A patch crowded with lysines and arginines is an awkward thing to bind. Its charges are comfortable in water, so a binder has to offer well-placed replacements while also accommodating the greasy side chains between them. Our target, the dual adapter for phosphotyrosine and 3-phosphoinositide (DAPP1), presents such a patch to a nanobody.

The target: FWASLGAFLFQLGTKEGYLTKQGGLVKTWKTRWFTLHRNELKYFKDQMSPEPIRILDLTECSAVQFDYSQERVNCFCLVFPFRTFYLCAKTGVEADEWIKILRWKLSQIRKQLDQREGTIRSRSFIFK

The starting nanobody: EVQLVESGGGLVQAGGSLRLSCVASGIDISYHQLAWYRQPPGNERDWVATITGRSTYYADSVKGRFTVSRDNAKNTLYLQMNSLEPEDTATYYCWDEYAEIWGQGTLVTVSS

Here is the predicted structure of the unmutated complex.
């Protein structure tokens, strides 16, 4: 009944796994352990690392897009105002799963912001 | 060339304060994830604090005492250290995740 992938991912709101990412200044490709919890996408040197290398605030992310421009397959990118992050999964299924949960998270964030703005506007009209 | 240069370390009594600076050159650090680490004498390098675009994060041992910040106009990362304890004695390093480079370090010694 709620076994559809979308409904299941919505209830959990989390995902973890290895992805290969393009570096910042030096554009080499590196395998990192990624975790999605709440609105934060973190990556670590490996699954056992206690500290993230980077923390990405998804409220700043504008898009998650398939990326066909790399010589690598199963790639997608995360678009931020300051940088686009290029990621590749080991399989097409994993890439699709990452894209779906990340896009769902972005839509959830936008929905929450819209609800808060609507509440503020309603309070403003009370004191006309 | 791209480099990070720390300064502001020194000898301070327990309970005192210091402000460390990390000046970047050769890159604009305005939106980079930046971090402070420290290496106590004879030990490995430990994470201290991280600043992202909008958020800051702290190790439990420094939470409430240390504040990380940046001044984008000066291309500089700061660490304000208050209520210093002898256990804070270490060489402090800044790190830029984007460039994957370290600074040279600045020594902080906290005496009892």

Numbering runs sequentially along each chain, without an antibody scheme. Every structure and binding outcome here is a computational estimate, and none has been measured.

Initially, the nanobody's CDR3 loop pairs Glu97 with target Arg54 and Arg83, and Glu100 with target Lys30 and Arg32. Each round mutates the template, meaning the best design so far.

Round one puts lysine in place of Gln33 and valine in place of both Tyr57 and Tyr98. Predicted binding is weaker. Gln33 hydrogen-bonds to the backbone of target Ile53 and Ile55, Tyr57 hydrogen-bonds to target Glu40, and Tyr98 rests against target Gly24, Leu25 and Arg83. The variant has no reliable pose, but valines plausibly reach too little of this surface.

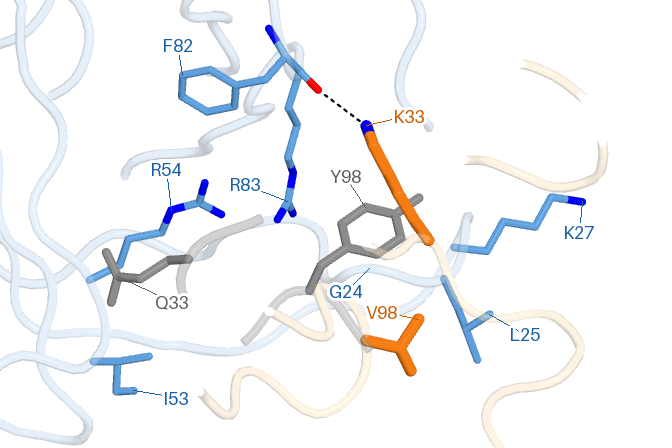
Valine for Tyr98 and lysine for Gln33 near target Leu25, Arg54 and Arg83, with old side chains gray, new ones orange and the target blue. Here and below, any dashes link polar atoms that lie close in one sampled model; only those that persist from model to model count as bonds in the text.

Round two tries glutamate in place of Tyr31, proline in place of Glu97 and arginine in place of Glu100. Predicted affinity falls sharply. Tyr31's ring, which touches target Phe82, is gone, along with both CDR3 acids. No dependable structure emerges, though charge is a likely culprit: the new arginine would face target Lys30 and Arg32.

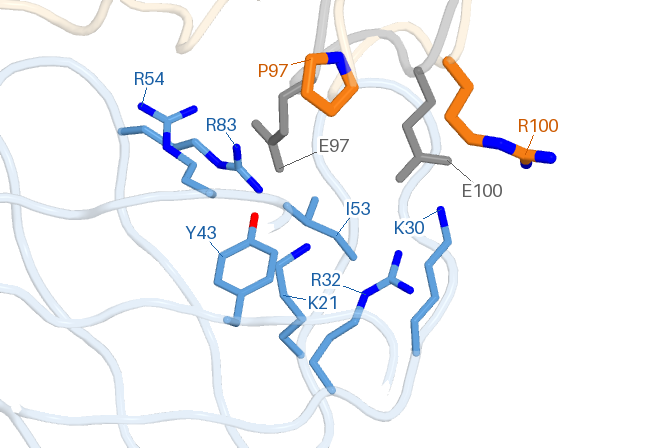
Proline for Glu97 and arginine for Glu100, overlaid on the template's pose near target Lys30, Arg32 and Arg83.

Next come arginine in place of Tyr57 and aspartate in place of Glu100. Predicted binding is much weaker. Aspartate keeps the charge with less reach, which might strain the salt bridges to target Lys30 and Arg32, but the docking is too uncertain to tell.

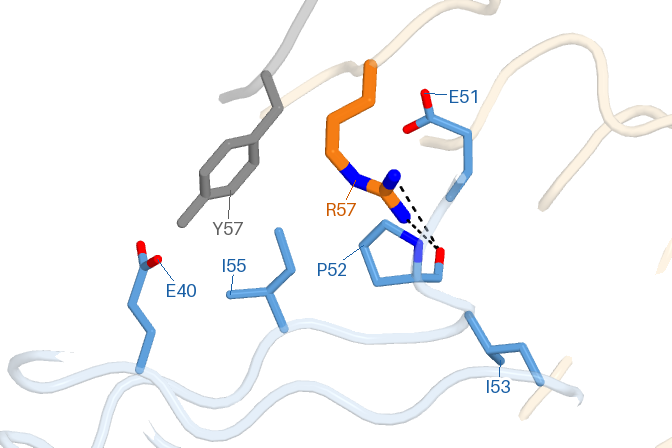
Arginine for Tyr57 near target Glu40 and Ile55.

Round four combines tyrosine in place of Gln33 with arginine in place of Tyr57. Predicted affinity rises. Tyr33 keeps the contact with target Arg54 and the backbone hydrogen bond to Ile55, while Arg57 lies against Ile55 without the old bond to Glu40. Elsewhere, Glu100 gains a salt bridge to target Lys21 and Tyr31 leaves Phe82. The added charge pairing may explain the gain. Both mutations enter the template.

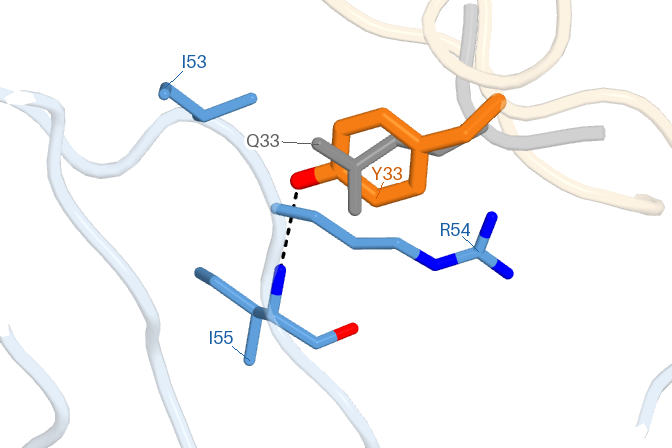
Tyrosine for Gln33 beside target Ile53, Arg54 and Ile55.

Round five brings tryptophan in place of Tyr33, valine in place of Arg57 and arginine in place of Tyr98. Predicted binding is far weaker. Without a trustworthy pose we can only infer that tryptophan crowds the target strand around Arg54, or that Arg98 is repelled by target Arg83.

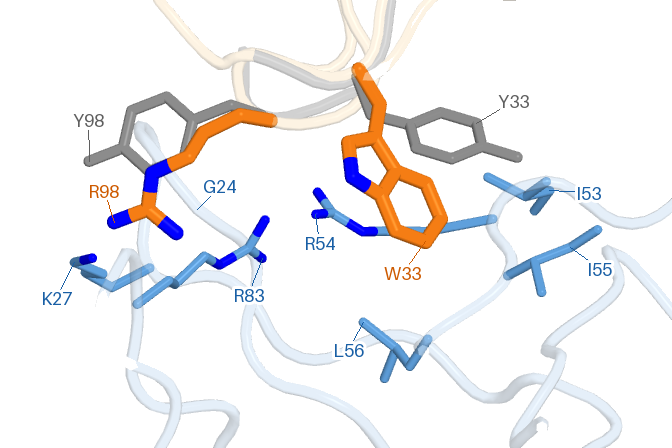
Tryptophan for Tyr33 and arginine for Tyr98, overlaid on the template's pose near target Arg54 and Arg83.

In round six we have tyrosine in place of Ile27, aspartate in place of Tyr33 and glutamate in place of Thr52. Predicted affinity drops steeply. Ile27 only grazes target Leu25, and Thr52 only grazes target Arg54. The new contacts are unresolved, but simply adding acids near that arginine seems insufficient, perhaps because Tyr33's packing is lost.

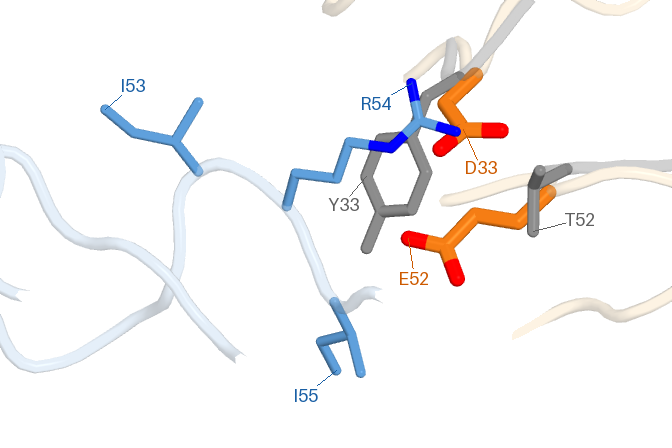
Aspartate for Tyr33 and glutamate for Thr52, overlaid on the template's pose near target Arg54.

Round seven uses glutamine in place of Tyr33, serine in place of Gly53 and asparagine in place of Tyr98. Predicted binding weakens greatly. Gly53 has no steady contact to lose, whereas asparagine gives up Tyr98's broad ring without offering target Arg83 a countercharge. That explanation is tentative, since no convincing complex results.

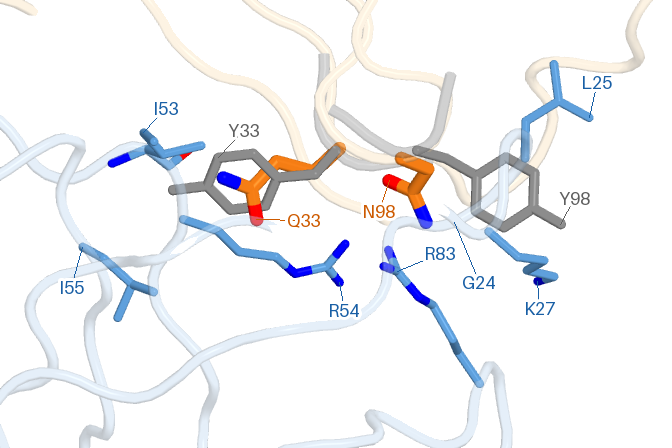
Asparagine for Tyr98 and glutamine for Tyr33, overlaid on the template's pose near target Leu25, Arg54 and Arg83.

Round eight pairs glutamine in place of Tyr33 with aspartate in place of Tyr98. Predicted affinity falls a long way. An acid ought to suit target Arg83, yet the nanobody finds no well-defined position, so contacts cannot explain the result.

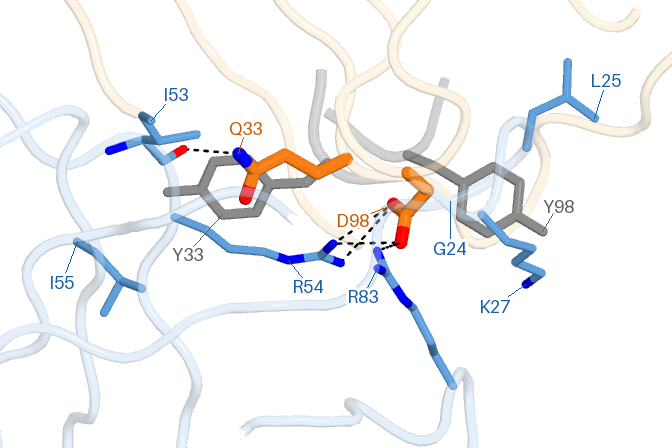
Aspartate for Tyr98 and glutamine for Tyr33 near target Leu25, Arg54 and Arg83.

Round nine puts aspartate in place of both Tyr98 and Glu100. Predicted binding is about the same. Asp98 trades ring packing for salt bridges to target Arg54 and Arg83, and Ala99 takes over the backbone hydrogen bond to Leu25. Asp100 holds target Lys30 and touches Gly23, but lets go of Lys21 and Arg32. Gains and losses appear to cancel, and the template stays.

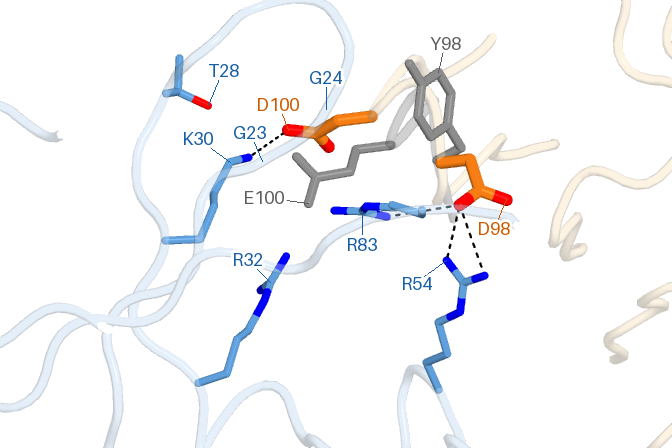
Aspartates for Tyr98 and Glu100 near target Lys30, Arg32, Arg54 and Arg83.

Round ten sets glutamine in place of Tyr33, with aspartate in place of both Tyr98 and Glu100. Predicted affinity rises sharply. Asp98 again bridges target Arg54 and Arg83, and Asp100 pairs with Lys30. Gln33 lies against target Arg54 and hydrogen-bonds to the Ile53 backbone, while Arg57 gains hydrogen bonds to the backbone of Pro52 and Ile53. All three mutations join the template.

They evidently depend on one another. This design differs from round three's only by Asp98, from round eight's only by Asp100, and from round nine's only by Gln33. Perhaps the two short acids seat CDR3 in a way that lets glutamine and Arg57 engage the target backbone together.

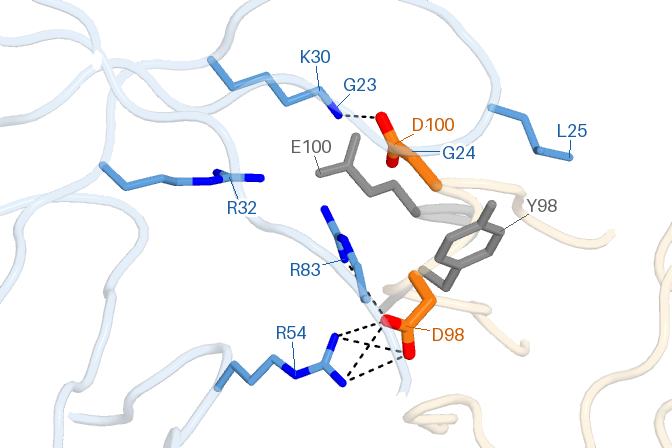
Aspartates for Tyr98 and Glu100 near target Leu25, Lys30, Arg54 and Arg83.

Round eleven alters CDR1, with leucine in place of Ile27, serine in place of Asp28 and arginine in place of Tyr31. Predicted binding hardly moves. Leu27 brushes target Leu25 as isoleucine does, and position 28 stays out of contact. Arg31 reaches target Phe82, to no evident benefit, so the template is unchanged.

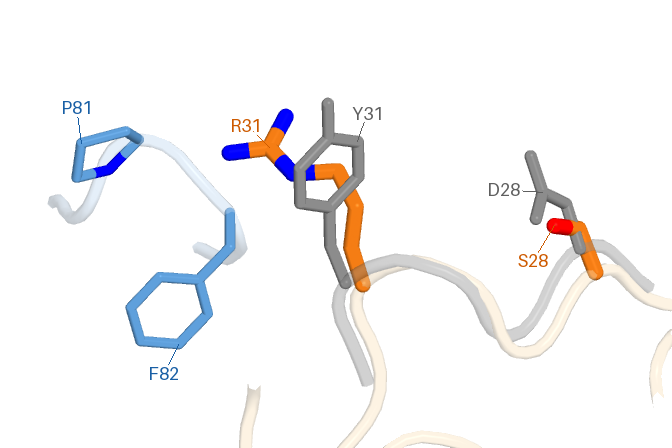
Arginine for Tyr31 and serine for Asp28 near target Pro81 and Phe82.

Round twelve has arginine in place of Tyr31 and aspartate in place of Gly53. Predicted affinity holds level. Neither position touches the target consistently before or after, which probably explains their tolerance for charge. Asp100 picks up a contact with target Gly23, but neither mutation is kept.

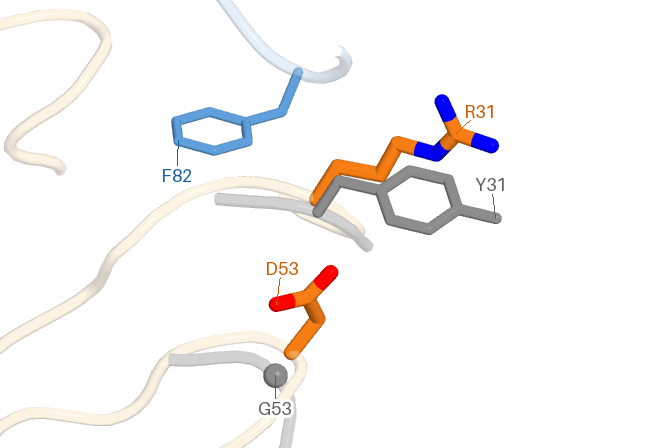
Arginine for Tyr31 and aspartate for Gly53, with target Phe82.

Round thirteen introduces phenylalanine in place of Tyr31, aspartate in place of Glu97 and tyrosine in place of Asp98. Predicted binding is much weaker. In the template, Glu97 reaches target Lys21, Arg54 and Arg83 and hydrogen-bonds to Tyr43. Aspartate may fall short of them, and tyrosine cannot make Asp98's salt bridges. With the pose uncertain, either could be responsible.

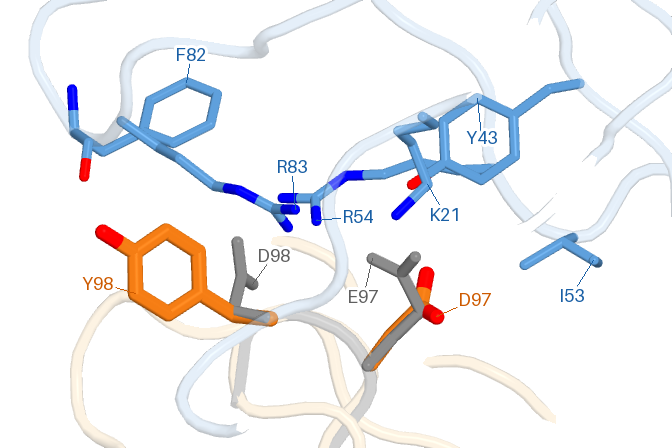
Aspartate for Glu97 and tyrosine for Asp98, overlaid on the template's pose near target Lys21, Tyr43, Arg54 and Arg83.

Round fourteen tries lysine in place of Arg57 and glycine in place of Asp100. Predicted affinity plunges. Lysine lacks the forked tip with which arginine can bond to the backbone of both target Pro52 and Ile53, and glycine cannot pair with Lys30. Both are plausible causes, though no reliable structure confirms them.

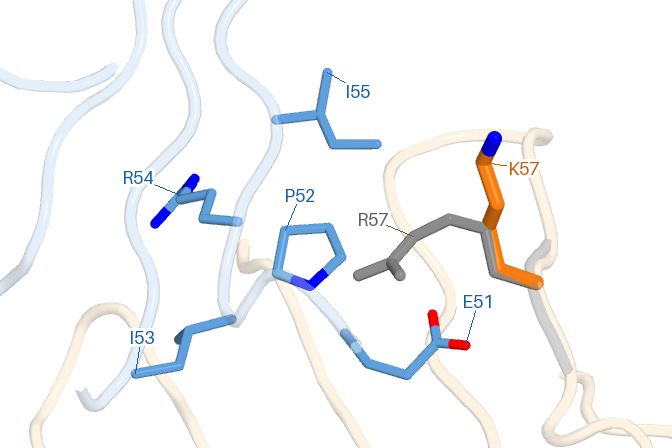
Lysine for Arg57, overlaid on the template's pose near target Pro52 and Ile53.

Round fifteen puts serine in place of Asp28 and lysine in place of the nanobody's own Arg54. Predicted binding is essentially unchanged, and the template stands. The nanobody's Arg54 initially paired with target Asp57 and Glu60, but by now neither mutated position makes lasting contact, with old or new side chain.

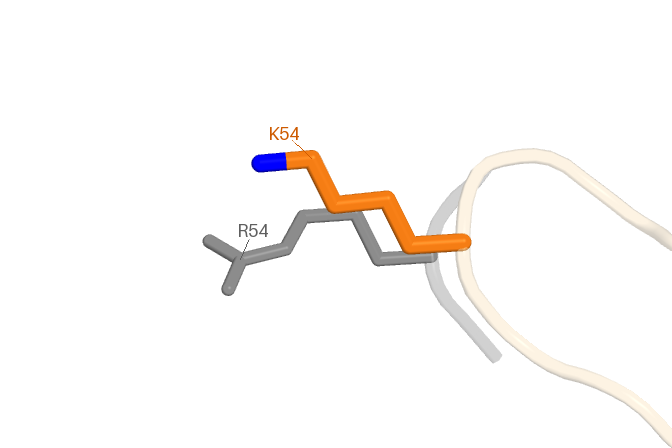
Lysine for the nanobody's Arg54, with no target residue close enough to draw.

Round sixteen uses threonine in place of Ile27 and tyrosine in place of Asp100. Predicted affinity falls heavily. Ile27 makes only glancing contact with target Leu25, so suspicion rests on losing the salt bridge to Lys30, although the variant cannot be placed with confidence.

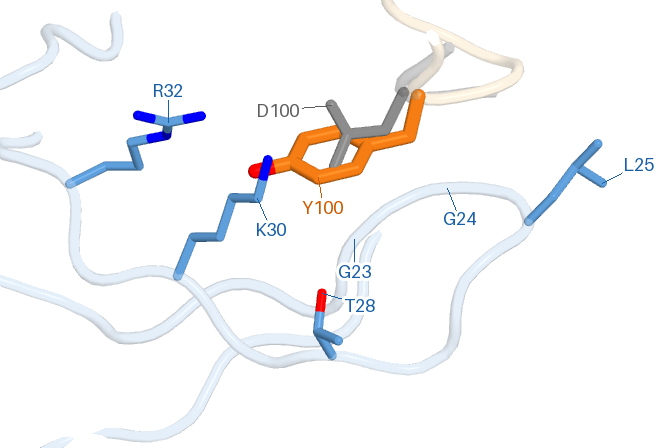
Tyrosine for Asp100, overlaid on the template's pose near target Gly23, Lys30 and Arg32.

The best design is round ten's, carrying arginine in place of Tyr57 and aspartate in place of both Tyr98 and Glu100. Its predicted binding is far stronger than the starting nanobody's, with moderate confidence in the modelled interface.

Its sequence: EVQLVESGGGLVQAGGSLRLSCVASGIDISYHQLAWYRQPPGNERDWVATITGRSTRYADSVKGRFTVSRDNAKNTLYLQMNSLEPEDTATYYCWDEDADIWGQGTLVTVSS

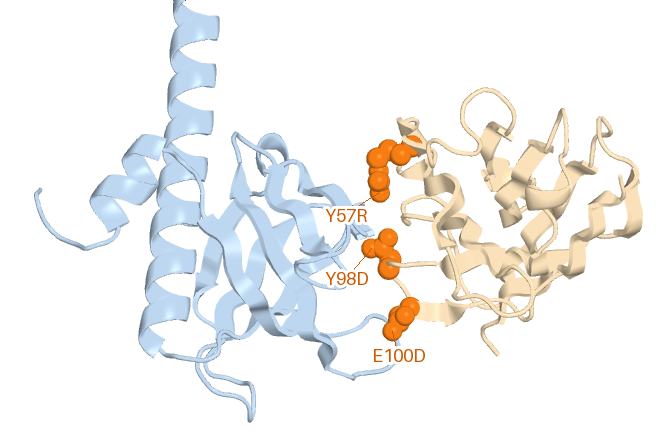
The final complex, with the target pale blue, the nanobody pale orange and side chains that differ from the start as orange spheres.

What the predictions favor against this target is an acidic CDR3 with carefully matched side-chain lengths. Glutamate at 97 reaches target Lys21, Tyr43, Arg54 and Arg83, aspartate at 98 shares those arginines, and aspartate at 100 meets Lys30. The two aspartates pay off together with glutamine at 33, which joins arginine at 57 in hydrogen-bonding to the target backbone around Ile53. Nonpolar contacts complete the interface, with the nanobody's Val2 and Ala99 on target Leu25, Trp95 on Ile53 and Trp47 against Glu51.

Nanobody positions 28, 31, 53 and 54 tolerate the substitutions tried on this design. The predictions argue against positive charge in CDR3, shortening Glu97, removing the acid at 100 or replacing Arg57, though each of those was tested only alongside other mutations.